# Editing a minibinder against acylphosphatase

The target is acylphosphatase from *Dehalococcoides mccartyi*.

Target sequence: MHCLRAIVKGKVQGVYFRDFTRTQATRLGLCGYAKNLANGAEVEVVAEGDKDALLEFLDLLRSGPPRAEVKDVETSWETATANYSDFRIKH

Starting binder: QESLKDILNEGLPGDEVEPIFKNVDVTAKPDKDYPDELLIKFSFGDGVDAYHIPKKNVDNFIKKLKKYIKNASKEEKEFIKAIIKALQ

Folding the sequences together gives this model.
């Protein structure tokens, strides 16, 4: 089990980004969260699961949903905590 | 009878709406990338929820909120009032 932390930067708030992220993470069997950051231009994504699923998920984050404009994705690979039972939108 | 969560999700296209925030600041501003929409933001602590609402839908959204608020809880009333204030 691996943990991916991603900071998705760009036009990524108010464009269904967190819902897109939850849908794709759930389909890939990943747990964690997506949270809009207060600066208005970033979404924090934490996902735990299989490494190959996380790599596919990262490619999906780089694409984003149709109204999003993803300019950059900062990634960090972390020790999995196994503290998530689903993937949710965090407020 | 329509719940507050249902009214919010129908009126605010986007990510699923969490129904009530305490100590929330609500703003609504034009967005030049989407000229027929307002960008509404709910700012709370270290987070923000953002939605684009079509300008043509604003009056109906406010109307539904004003109807619901008559029997809303104290927390719901405070939240709804903040939304209406930002949109007017």
């Amino acid at each position: 089990m691996h943990c991916l932390r991603a900071i998705v930067k760009g036009k990524v708030q108010g464009v269904y980004f967190r819902d897109f992220t939850r849908t794709q993470a759930t389909r890939l069997g990943l747990c964690g969260y997506a949270k809009n950051l207060a600066n208005g231009a970033e979404v924090e994504v934490v996902a735990e699961g299989d490494k190959d699923a996380l790599l596919e998920f990262l490619d999906l984050l780089r694409s984003g949903p149709p109204r999003a404009e993803v300019k950059d994705v900062e990634t960090s690979w972390e020790t999995a905590t196994a503290n998530y039972s689903d993937f949710r939108i965090k407020h | 009878q329509e719940s507050l969560k249902d009214i919010l999700n129908e009126g605010l296209p986007g990510d699923e709406v969490e129904p009530i925030f305490k100590n929330v600041d609500v703003t609504a501003k034009p967005d030049k990338d989407y000229p027929d929409e307002l960008l509404i933001k709910f700012s709370f602590g270290d987070g923000v929820d953002a939605y684009h609402i079509p300008k043509k839908n604003v009056d109906n959204f406010i109307k539904k909120l004003k109807k619901y608020i008559k029997n809303a809880s104290k927390e719901e009333k405070e939240f709804i009032k903040a939304i209406i204030k930002a949109l007017q």

Every structure and outcome here comes from a computational prediction, with nothing measured at the bench.

## The binder's loops and their neighbours

The first variant carries P13K, at a loop proline that only grazes the target's Y16. It is expected to be a stronger binder and becomes the current lead. The lysine rests against Y16, probably because its long hydrocarbon stem reaches the ring more easily than proline does.

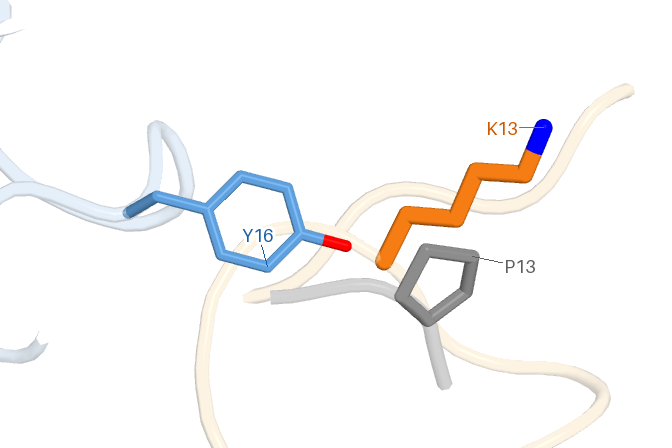
P13K beside target Y16, with the old side chain in gray, the new one in orange and the target residue in blue. In every panel, a dashed line is a polar contact in that particular model; the text goes by what most predictions agree on, which may be fewer bonds.

Next, E16G, G47D and V48Y come together. Loop residue E16 forms a salt bridge with target R22. On strand 3, G47 brushes target K35, N36 and A38, while the V48 backbone hydrogen-bonds to N36. A much weaker binder is expected, so all three edits are dropped. The variant has no reliable placement on the target, and no single edit can be blamed.

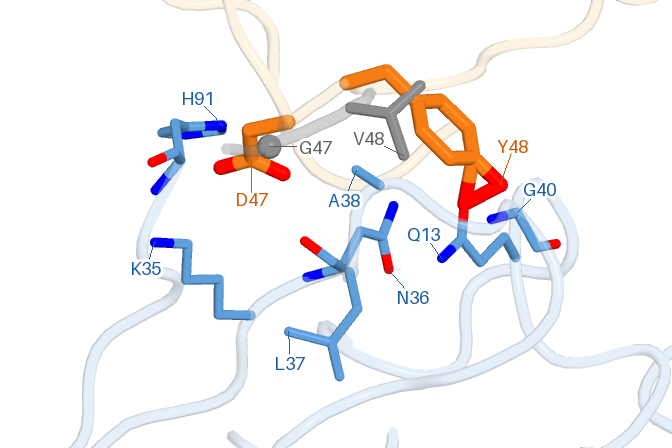
V48Y and G47D near target K35, N36 and A38.

I20T puts a small polar residue in place of a loop isoleucine that leans on target H91. Predicted binding is about the same, and the current lead keeps I20. Threonine makes no lasting contact with the target, which suggests that this piece of packing is dispensable.

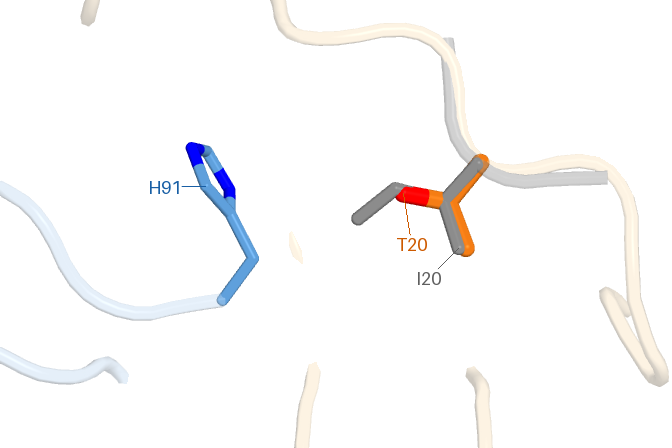
I20T beside target H91.

D33Y replaces the loop aspartate that packs against target K11 and pairs with its charge. This variant is expected to bind far more weakly and is set aside. No dependable complex emerges, but a plausible cause is that tyrosine adds bulk while offering the lysine no negative partner.

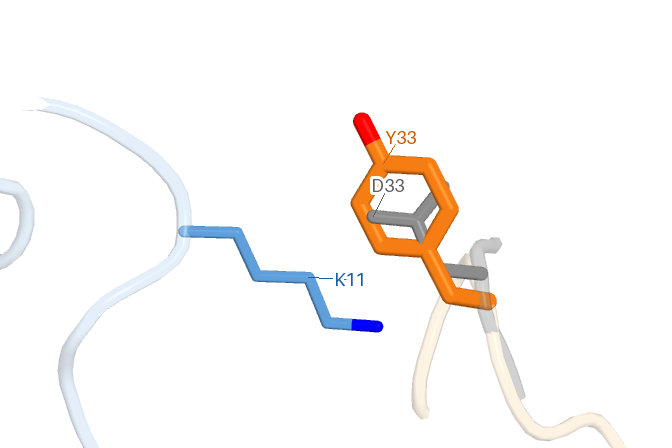
D33Y beside target K11.

## The face of strands 2 and 3

L39R, D49E and A50Q span both strands. On strand 2, L39 has no consistent target contact. On strand 3, D49 forms a salt bridge with target R18 and both hydrogen-bonds to and packs against target H91, while A50 touches target Q13. The combination is expected to be a stronger binder, and all three edits enter the current lead.

E49 keeps the aspartate's contacts, and Q50 adds hydrogen bonds to Q13 and the backbone of target G40. R39 reaches the Q13 backbone, although it sits near the like charge of target K11. The new bonds may outweigh a few losses elsewhere, including the salt bridge from binder D46 to target K35, but the gain cannot be assigned to one edit.

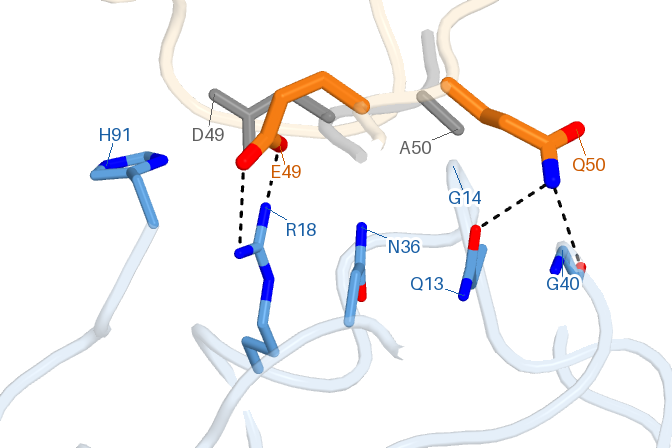
D49E and A50Q among target Q13, R18, G40 and H91.

On strand 2, E37W exchanges the glutamate paired with target R67 for a large aromatic residue. The prediction is a far weaker binder, so E37 stays. Tryptophan finds no stable partner, and the binder's Y34 and H52 also lose their contacts with R67. The salt bridge may hold that flexible arginine where other binder residues can use it.

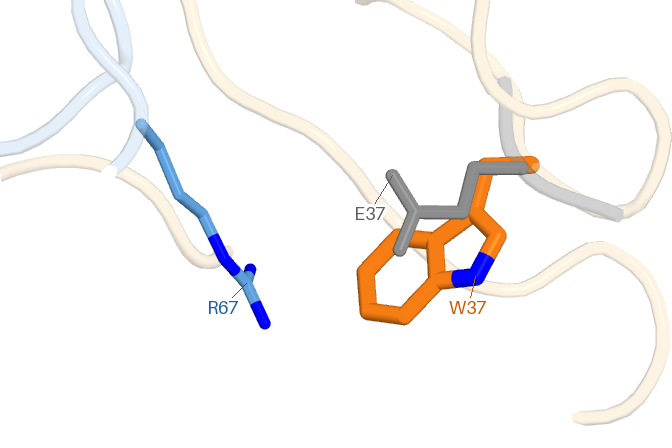
E37W beside target R67.

Another variant combines the loop edits G14N and D33Y with Q50L on strand 3. Binder G14 uses its backbone to hydrogen-bond with target V15 and Y16, D33 pairs with target K11, and Q50 bonds to target Q13 and G40. Binding is expected to be much weaker, and none of the edits is kept. The bound arrangement is uncertain. D33Y is damaging alone and could account for this, leaving the other two edits unjudged.

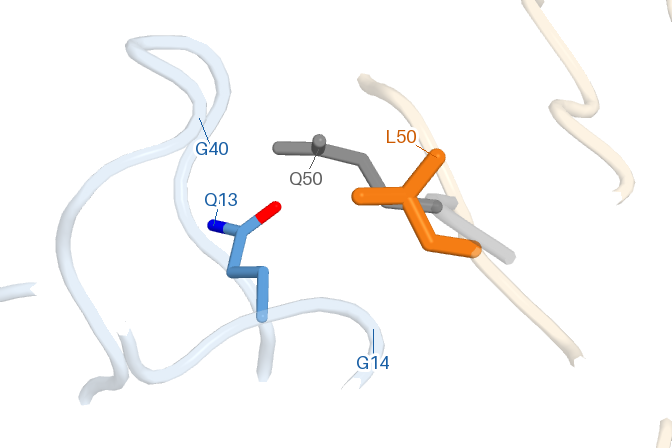
Q50L near target Q13, G14 and G40.

H52D alters a strand 3 histidine that hydrogen-bonds to the backbone of target G14 and both bonds to and lies against target R67. The result is expected to be a far weaker binder, and H52 remains. Aspartate does form a salt bridge with R67, but that apparently cannot replace the ring's packing and its bond to the target backbone. Matching charges is only part of fitting a site.

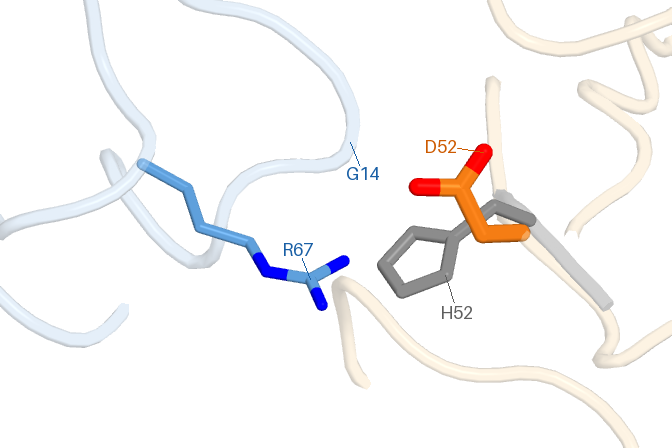
H52D with target G14 and R67.

V48M lengthens a strand 3 residue that sits against target N36 and A38 and bonds to N36 through its backbone. Expected binding is essentially unchanged, so the current lead retains valine. Methionine keeps the backbone bond and shifts its packing to target A38 and G40, seemingly an even trade.

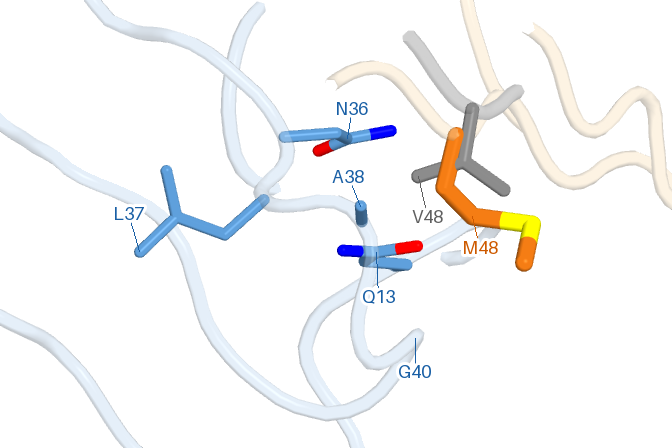
V48M near target N36, A38 and G40.

F44Y adds a hydroxyl to a strand 2 ring in faint contact with target H91. This is expected to be a weaker binder and is not carried forward. Tyrosine touches H91 just as lightly, so the contacts do not explain the decline.

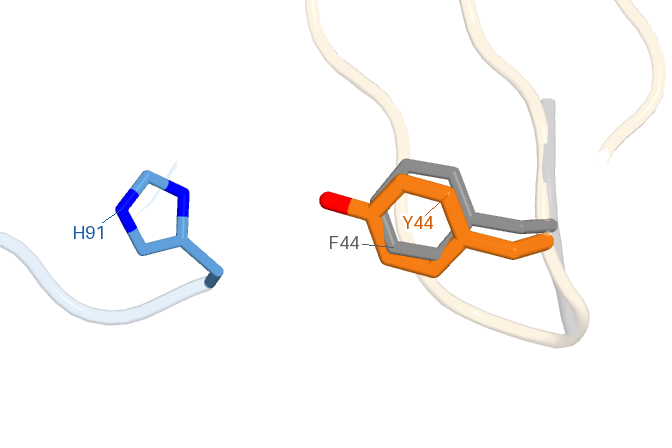
F44Y beside target H91.

## Around the target's Q13–R22 segment

E16P returns to the loop glutamate that pairs with target R22. The variant is expected to be a much stronger binder and takes over as the current lead. Proline gives up the salt bridge and settles against target D19 and I89. Its neighbour D15 gains packing with target Y16 and a hydrogen bond to the backbone of target F17, although binder G14 and H52 lose some hydrogen bonds. Proline restricts backbone motion, so it may steady the loop in a useful shape while supplying a nonpolar contact.

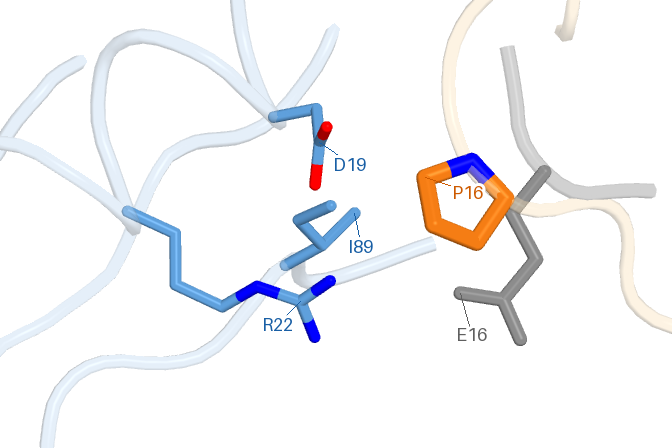
E16P among target D19, R22 and I89.

E49K reverses the charge of the strand 3 residue that engages target R18 and H91. Predicted binding is far weaker, and the edit is discarded. With no trustworthy complex to inspect, the likely explanation is that repulsion from R18 replaces the salt bridge.

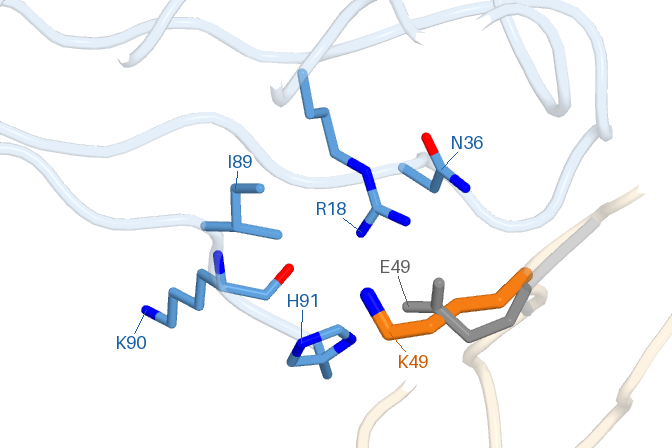
E49K laid onto the earlier design's pose, near target R18, I89 and H91.

G14T gives a side chain to the binder's loop glycine, whose backbone hydrogen-bonds to target Y16. A much weaker binder is predicted, so glycine stays. Yet threonine makes more contacts, touching target G14, V15, Y16 and R67. Meanwhile, binder D15 loses its packing with Y16 and its bond to target F17. The branched side chain may disturb the loop's fit, costing more than its own contacts return.

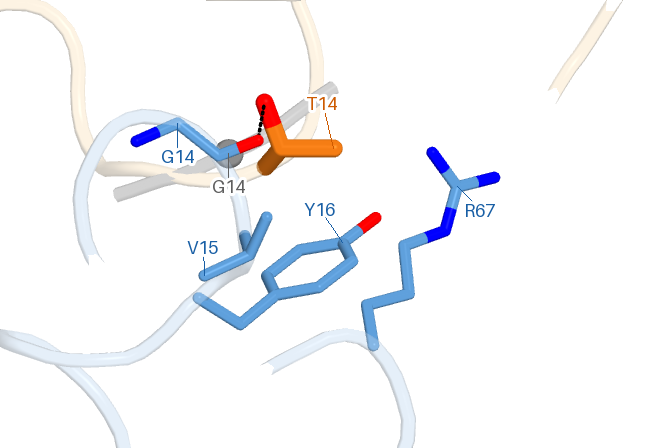
Binder edit G14T among target G14, V15, Y16 and R67.

K13E, D33W and R39T change two loop positions and one on strand 2. In the current lead, K13 lies near the like charge of target R67, D33 packs and pairs with target K11, and R39 bonds to the backbone of target Q13. Together the edits are expected to weaken binding greatly, and all are left behind. No convincing bound structure is found. Losing D33 to another aromatic residue is a reasonable suspect, though the three effects cannot be separated.

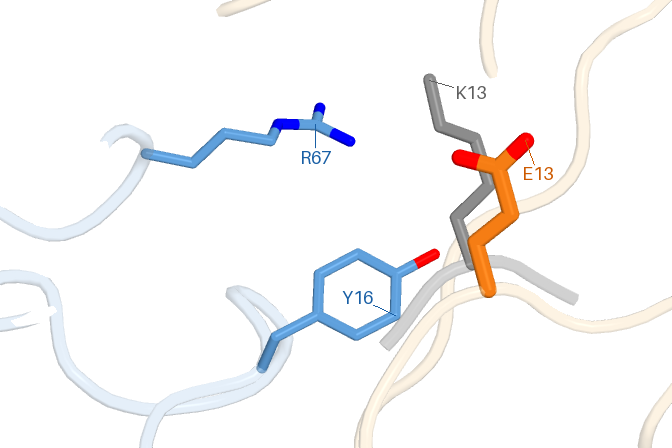
K13E near target Y16 and R67.

E49L places a nonpolar side chain where the strand 3 glutamate meets target R18 and H91. It is expected to give a far weaker binder, leaving the current lead unchanged. Its position on the target is unresolved. Because leucine is neutral, repulsion cannot explain both edits at this position, and the acidic group itself appears to matter.

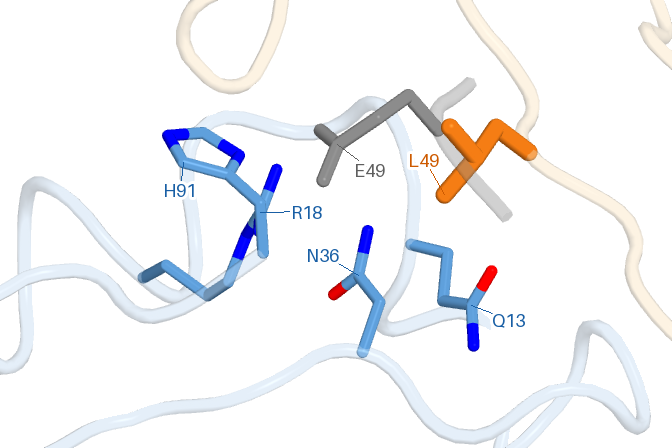
E49L among target Q13, R18, N36 and H91.

Q50S shortens the strand 3 glutamine that packs against target Q13 and hydrogen-bonds to it and to the target's G40 backbone. Much weaker binding is expected, so Q50 is retained. Serine still engages Q13 and adds a backbone bond with target G14, but it no longer reaches G40. Binder R39 switches from the Q13 backbone to that of G40. Glutamine's length probably matters because it links both sites at once.

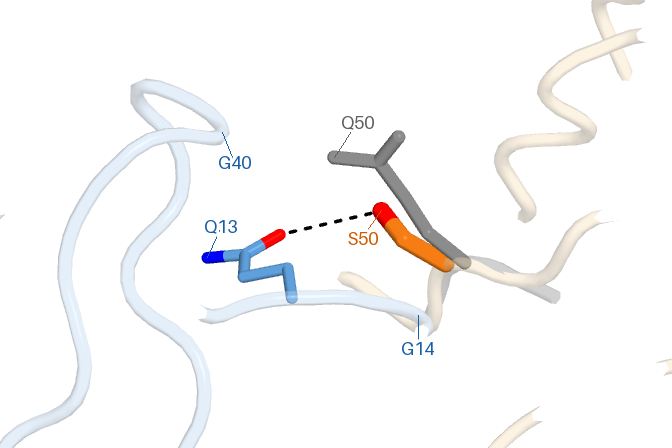
Q50S near target Q13, G14 and G40.

G14I puts a branched, nonpolar residue at the loop glycine whose backbone bonds to target Y16. This variant is expected to be a much weaker binder and is not adopted. It yields no reliable complex, but alongside G14T it suggests that the loop needs glycine's small size or backbone freedom.

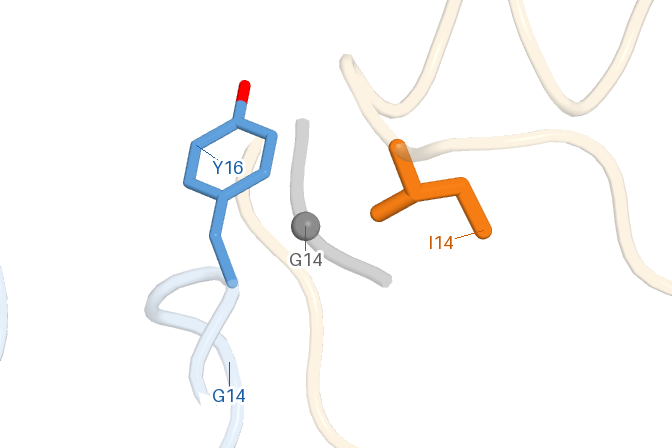
Binder edit G14I laid onto the earlier design's pose, beside target G14 and Y16.

## The interface as a whole

The best design carries P13K, E16P, L39R, D49E and A50Q, and is expected to be a far stronger binder than the starting design. Its interface is predicted with confidence.

Final binder: QESLKDILNEGLKGDPVEPIFKNVDVTAKPDKDYPDELRIKFSFGDGVEQYHIPKKNVDNFIKKLKKYIKNASKEEKEFIKAIIKALQ

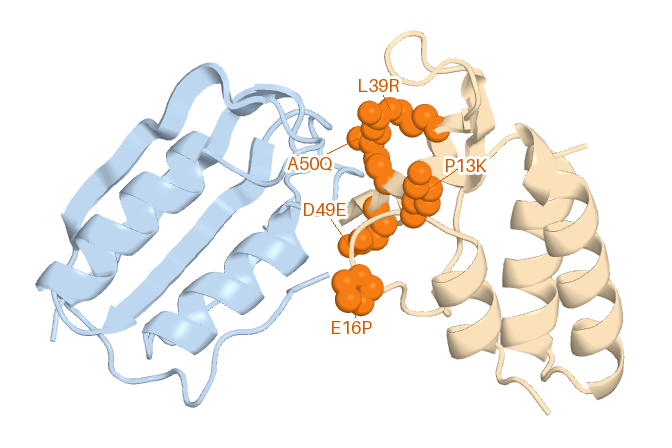
The final complex, with the target in pale blue, the binder in pale orange and side chains that differ from the start as orange spheres.

The predictions favor acidic binder residues facing the target's positive charges: D33 at K11, E37 at R67, and D15 and E49 at R18. Aromatic replacements at 33 and 37 are best avoided, as are lysine and leucine at 49.

In the binder loop beside target Y16, they favor lysine at 13, glycine at 14 and proline at 16. Branched side chains at 14 fare poorly, even when they add contacts.

On the strands, they favor polar side chains that reach the target's backbone: glutamine over serine at 50, and histidine over aspartate at 52. Binder R39 fits this pattern, although its own contribution is never isolated. Phenylalanine is preferred to tyrosine at 44, while positions 20 and 48 tolerate threonine and methionine, respectively, with little predicted change.